Scientist: The target is calpastatin from Alphaproteobacteria: MIKGGTKMYDLDRFIDAQDEDYETALFELKRGRKQSHWIWYIFPQLASLGYSYRAKFYGLDDLDEARAYLDHPVLGPRYLACVEILLAHADRPIRSIMGSDVDVDKLLSSLTLMQRAGGGDRITDAIALFYEGRSCPKTNETLTSM
The starting minibinder is: VNFAELSDAELVTYYRQLRRDGRREEAKRLKAHLRKNYGDDGKFYFLLHYYNGASDAEVAAVLAKYRQ

Backbone model:
């Protein structure tokens, strides 16, 4: 998959990170409490919203890359599995699961992007349940201006 | 390969070779070296510019700012 002339982004950067951390992220989400630093490559957001080099590196460039992420035979199912686990904690505020307001905001940014990318009803359900149906304005504004 | 003996420019060139040749485990060890010796910011700056096609000289010059 080719993006912008000679420059390529590949999804292997997420596979590399998740080879080390996916099982930890899954365990923490299942018990309903994030404790480790995995937000960037488990719930990726638009790269343009990232401030750090890490956030930019794991950022998705646009809606086409988000669609490719969801269509990836490993990454797509993993993303949706994490959304299902979040939904299993429906009786808890998302702040208690994510542990910080920053990560609450990053999760909404990711869910909004993946909803726009056609990620399906369970992503919509998570936004409805945890965010009162309010999507991320920065993500929507950025995608509109692309 | 002993990464500590490579210059910043040699690290950039070697990482490119590892990725071209599909040597994922050695590339992972080089990334760990970058984190240890240049910090998290240096590592991700290197990776970001590698993805964006910056020249080896450009990446090496900025990487030197993060050397610990």
């Amino acid at each position: 998959m080719i993006k912008g002339g000679t420059k390529m982004y590949d999804l292997d950067r997420f596979i590399d990170a998740q080879d080390e951390d996916y099982e930890t992220a899954l365990f923490e989400l299942k018990r309903g409490r994030k404790q480790s630093h995995w937000i960037w490559y488990i719930f990726p957001q638009l790269a343009s919203l990232g401030y750090s080099y890490r956030a930019k590196f794991y950022g998705l460039d646009d809606l086409d890359e988000a669609r490719a992420y969801l269509d990836h035979p490993v990454l797509g199912p993993r993303y949706l599995a994490c959304v299902e686990i979040l939904l299993a904690h429906a009786d808890r505020p998302i702040r208690s699961i994510m542990g910080s307001d920053v990560d609450v905001d990053k999760l909404l940014s990711s869910l909004t992007l993946m909803q726009r990318a056609g990620g399906g009803d369970r992503i919509t359900d998570a936004i409805a349940l945890f965010y009162e149906g309010r999507s991320c304005p920065k993500t929507n504004e950025t995608l509109t201006s692309m | 390969v002993n990464f500590a003996e490579l210059s910043d420019a040699e690290l950039v060139t070697y990482y490119r070779q590892l990725r071209r040749d599909g040597r994922r485990e050695e590339a992972k060890r080089l990334k760990a070296h970058l984190r240890k010796n240049y910090g998290d910011d240096g590592k991700f700056y290197f990776l970001l510019h590698y993805y964006n096609g910056a020249s080896d000289a450009e990446v090496a010059a900025v990487l030197a700012k993060y050397r610990q």

Colleague: All structures and binding changes here are computed predictions, not lab measurements.

Scientist: What happens with R19P, K31Y and N52Y in the binder?

Colleague: R19 in helix 1 and K31 in helix 2 both form salt bridges with target D16, while N52 in helix 3 has no stable partner. The variant is predicted to bind worse, so the start remains the incumbent. The model cannot place it reliably. Removing two positive charges may matter, as may putting proline in a helix.

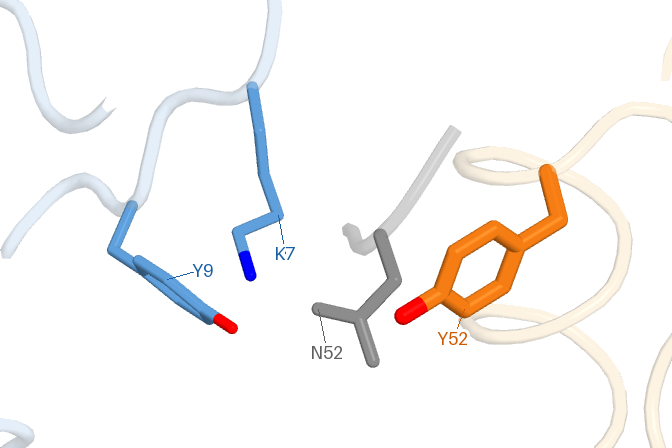
N52Y overlaid on the earlier pose near target K7 and Y9, with the old side chain gray, the new one orange and target residues blue. These views use one predicted model apiece and draw its polar contacts as dashes; the text goes by what most predictions agree on, which may be fewer bonds.

Scientist: And Y45W with N52W?

Colleague: Y45, in helix 3, rests against target Y53, and N52 has no regular contact. This pair is far less likely to bind, by the model. No dependable pose emerges, so crowding by the tryptophans is only a guess.

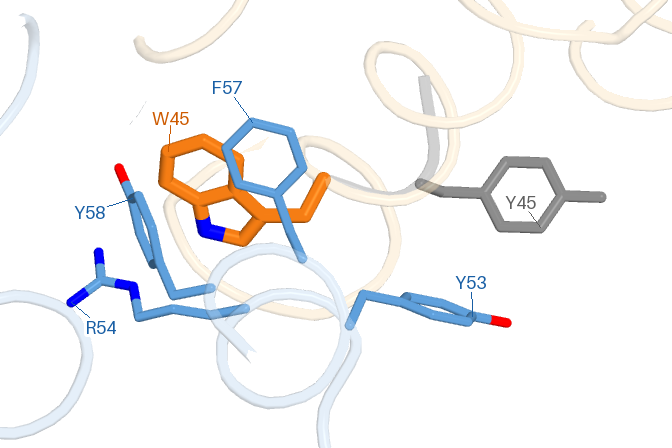
Y45W overlaid on the earlier pose near target Y53, R54, F57 and Y58.

Scientist: What about N52S alone?

Colleague: That shortens a side chain with no lasting hold on the target. It is predicted to diminish binding sharply. The placement is uncertain, and the contacts don't explain the drop.

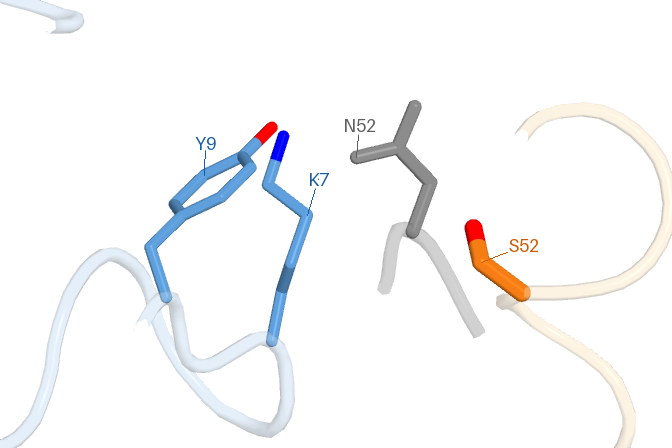
N52S overlaid on the earlier pose near target K7 and Y9.

Scientist: How do K43Y and V59L fare?

Colleague: Neither K43 in helix 3 nor V59 in helix 4 consistently touches the target. The variant scores above the start and becomes the incumbent. Y43 hydrogen-bonds to the backbone of target D16 and lies against E20, and binder N52 now meets target Y9. L59 still has no partner, so Y43 seems the likelier contributor, though the two aren't separated.

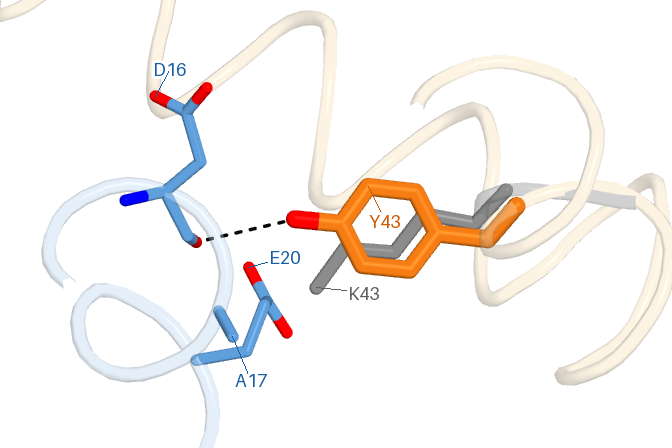
K43Y near target D16, A17 and E20, with the old binder overlaid on the new pose.

Scientist: From there, what do K31R, Y43R and L48F do?

Colleague: K31 pairs with target D16 and D19, Y43 touches D16 and E20, and L48 in helix 3 leans on target F57. This is a far better predicted binder, and all three replacements carry forward. R31 keeps both salt bridges, presses against D16 and hydrogen-bonds to its backbone. R43 pairs with target E20 and D21, and F48 spans target Y53 and F57. Binder R35 also gains a bridge to E20, while binder Y51 leaves target D12. Matching acids with cations and rings with rings plausibly helps, but no single replacement can take the credit.

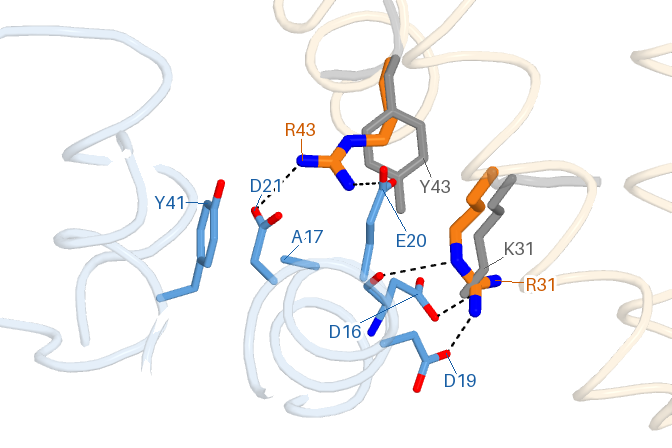
K31R and Y43R near target D16, D19, E20 and D21.

Scientist: What about A32L with R43M?

Colleague: A32, in helix 2, just grazes target E20, and R43 bridges to E20 and D21. The variant scores below the incumbent. L32 settles against E20, and binder K28 gains a hydrogen bond to the backbone of target D19, but M43 holds nothing. The new contacts probably don't repay the lost charge pairs.

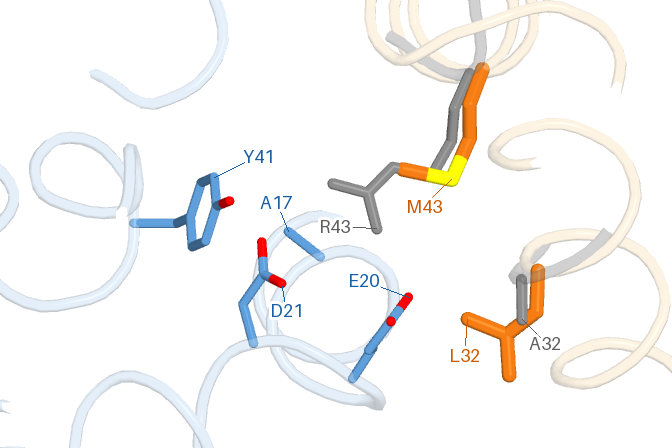
R43M and A32L near target A17, E20, D21 and Y41.

Scientist: And K28Y?

Colleague: K28, in helix 2, lies against target D19. The replacement is predicted to diminish binding greatly. Y28 touches both D19 and E20 on the target, yet binder R43 loses both its salt bridges. A neutral, bulky ring may disturb the charged network around it, so wider contact at one position can be costly at another.

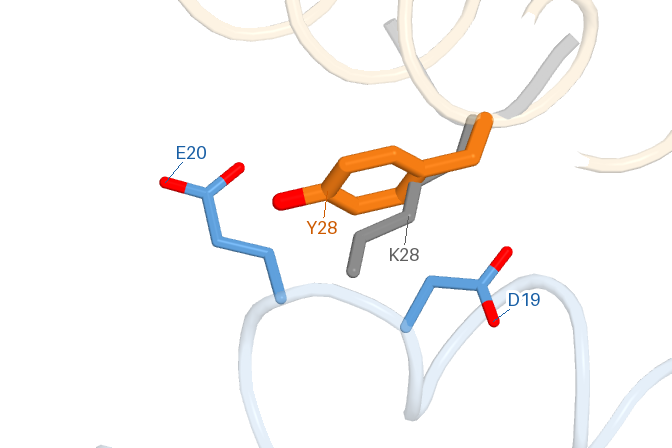
K28Y beside target D19 and E20.

Scientist: What comes of R31H, F44K and N52F?

Colleague: R31 engages target D16 and D19. F44, in helix 3, nestles among target Y53, R54, F57 and Y58, and N52 touches and hydrogen-bonds to target Y9. By the model, the variant is much less likely to bind, and it has no trustworthy pose. Each replacement is suspect: histidine is mostly uncharged, lysine brings charge to an aromatic patch beside an arginine, and phenylalanine cannot make asparagine's hydrogen bond.

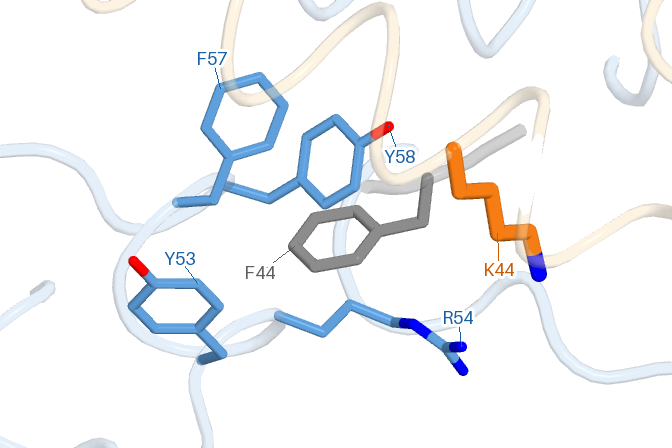
F44K near target Y53, R54, F57 and Y58.

Scientist: How about F44L, Y45V and F48M?

Colleague: F44 occupies that same patch, Y45 only brushes target Y53, and F48 covers Y53 and F57. The result is a much poorer predicted binder. L44 touches target Y41 instead of the patch, V45 has no stable contact, and M48 keeps both partners. Binder Y51 shifts from target Y9 to D10 and D12, N52 loses its hydrogen bond, and R43 loses its bridge to E20. The rings may help seat helix 3.

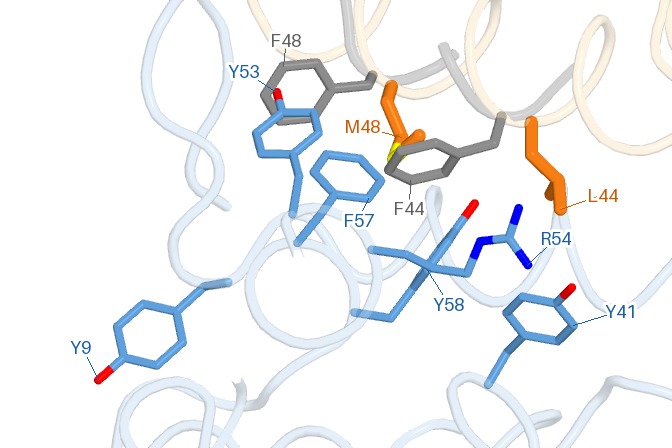
F44L and F48M near target Y41, Y53, R54, F57 and Y58.

Scientist: And F44W with Y51W?

Colleague: F44 sits in the aromatic patch. Y51, also in helix 3, contacts target Y9, R13, D16 and F57, hydrogen-bonding to D16 and the backbones of D12 and R13. The pair scores far below the incumbent. Without a reliable pose, I can only infer that the larger rings fit badly or that tyrosine's hydroxyl is missed.

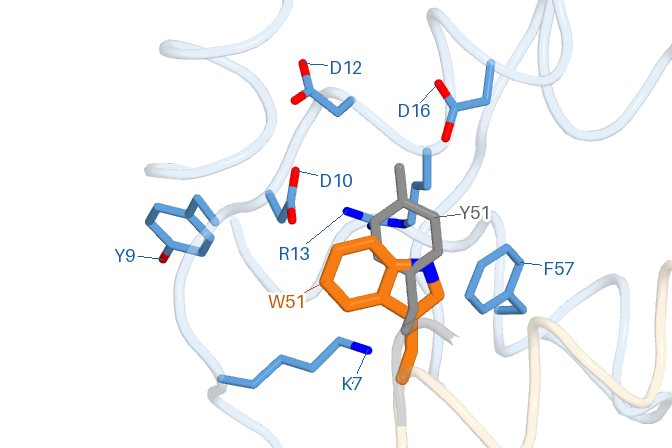
Y51W near target Y9, D12, R13, D16 and F57.

Scientist: What does R31K do by itself?

Colleague: R31 bridges to target D16 and D19 and hydrogen-bonds to the D16 backbone. With lysine, the design is predicted to bind far worse. Both salt bridges and the packing against D16 survive, and the backbone of binder A32 gains a hydrogen bond to target E20, but the bond to the D16 backbone disappears. Charge alone seems insufficient here; arginine's broad guanidinium group can donate hydrogen bonds over a wider area.

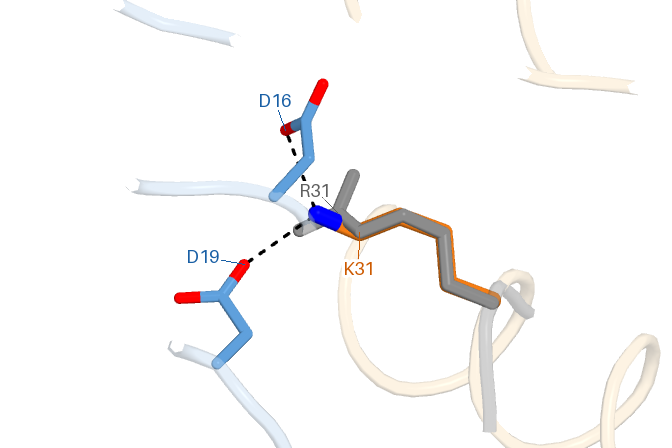
R31K beside target D16 and D19.

Scientist: And R43K by itself?

Colleague: R43 pairs with target E20 and D21. This replacement is predicted to boost binding, and the variant becomes the incumbent. K43 bridges to target D19 and hydrogen-bonds to the D16 backbone, while binder R31 now also rests against D19. The shorter cation may fit better beside R31. The start also has K43, without a steady contact, so its role seems to depend on its neighbours.

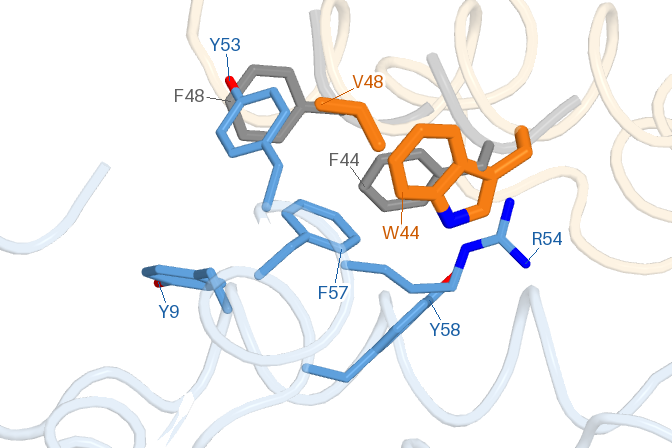
R43K near target D16, D19, E20 and D21.

Scientist: What about F44W with F48V?

Colleague: That variant comes just before R43K in the series, so it is compared with the earlier incumbent, which carries R43. There, F44 contacts target Y53, R54, F57 and Y58, and F48 contacts Y53 and F57. The variant is a far poorer predicted binder and is not kept. W44 retains only R54 and Y58, while V48 keeps both partners. Despite new contacts with target D12 and Y53 elsewhere, binder D41 loses its bridge to target R54, R43 loses D21, and Y51 loses Y9. Tryptophan may sit less snugly, though the smaller valine could share the blame.

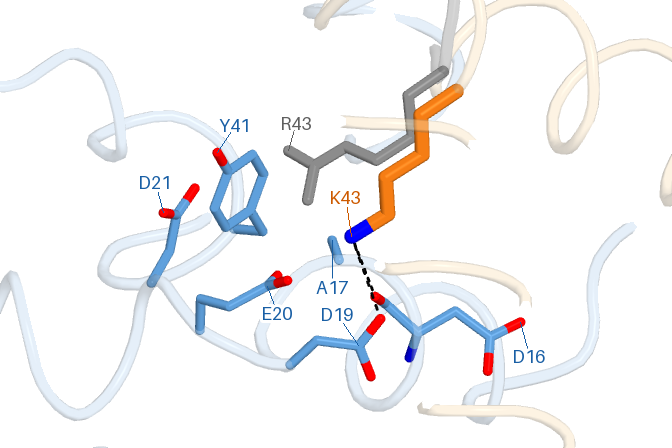
R43K near target D16, A17, D19, E20, D21 and Y41.

Scientist: On the incumbent with K43, what do R24E and Y51R do?

Colleague: R24, in helix 2, has no stable partner at this stage, while Y51 touches target Y9, D12, R13, D16 and F57. The model makes this variant far less likely to bind. E24 puts a negative charge near target D16. R51 bridges to target D10 and D16 but leaves Y9, as does binder N52, and binder F48 loses target Y53. Repulsion and lost aromatic packing may both outweigh the new bridges.

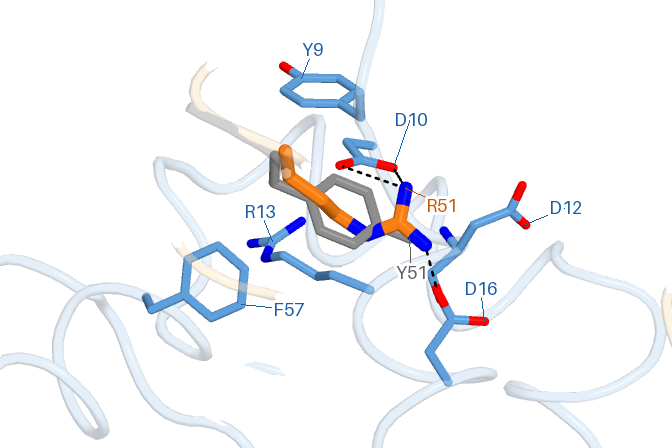
Y51R near target Y9, D10, D12, R13, D16 and F57.

Scientist: What about R31L, D41E and L47E?

Colleague: R31 pairs with target D16 and D19. In helix 3, D41 pairs with target R54 and L47 lies against D16. Together the replacements are predicted to diminish binding severely. E41 preserves its bridge, but L31 merely touches D16, E47 brings another acid close to it, and binder K43 loses its bridge to D19. The likely trouble is a more negative surface facing an acidic one.

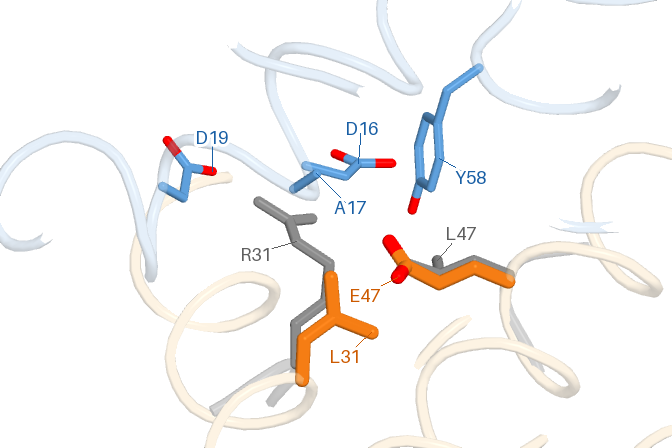
R31L and L47E near target D16, A17, D19 and Y58.

Scientist: And R19H?

Colleague: R19 reaches from helix 1 to form a salt bridge with target D16. The variant scores far below the incumbent. H19 makes no lasting contact, and target D19 loses both its packing with binder R31 and its bridge to K43. Histidine is probably too short and too weakly charged to support that network.

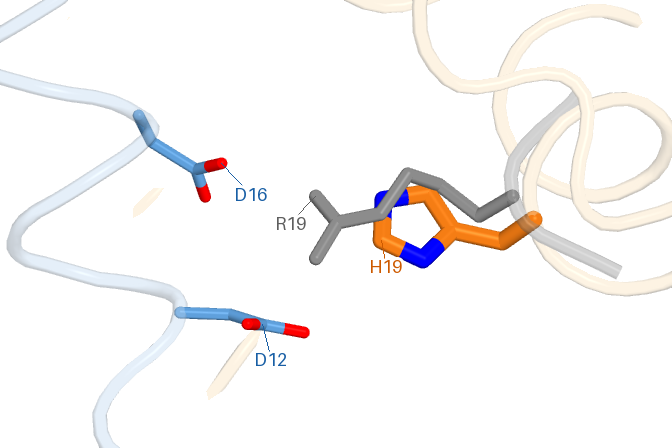
R19H near target D12 and D16.

Scientist: Which design is best overall?

Colleague: The incumbent after R43K, a far better predicted binder than the start, with a confidently modelled interface. Its net replacements are K31R, L48F and V59L: VNFAELSDAELVTYYRQLRRDGRREEAKRLRAHLRKNYGDDGKFYFLFHYYNGASDAELAAVLAKYRQ

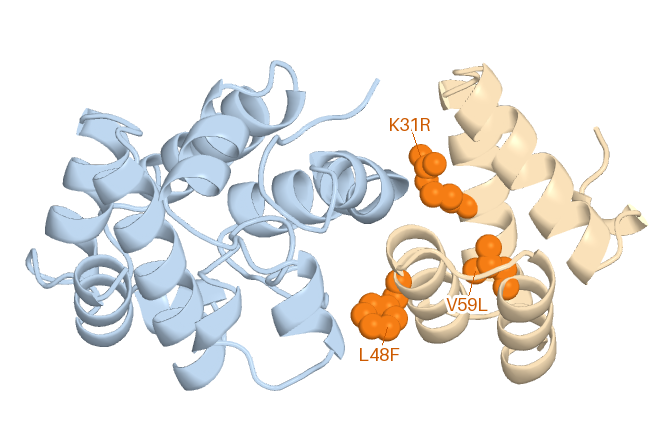
The final complex, with the target pale blue, the binder pale orange and side chains that differ from the start as orange spheres.

Scientist: So what does this target want from a binder?

Colleague: The predictions favor positive side chains facing the target's acidic D16, D19, E20 and D21. On the binder, that means arginine at 19 and 31 and, in this setting, lysine at 43, supported by K28 and R35. Lysine and arginine do not appear interchangeable.

They also favor binder F44 and F48 against the aromatic patch around target Y53 and F57, and Y51 combining ring packing with hydrogen bonds. Binder L47 lies against target D16, binder N52 hydrogen-bonds to target Y9, and binder D41 pairs with target R54.

They disfavor acids near target D16, loss of the cations facing it, tyrosine at binder position 28, and the replacements tried at 44, 51 and 52. The evidence on the acids and on positions 44, 48 and 51 comes only from combined replacements, so those preferences are less certain.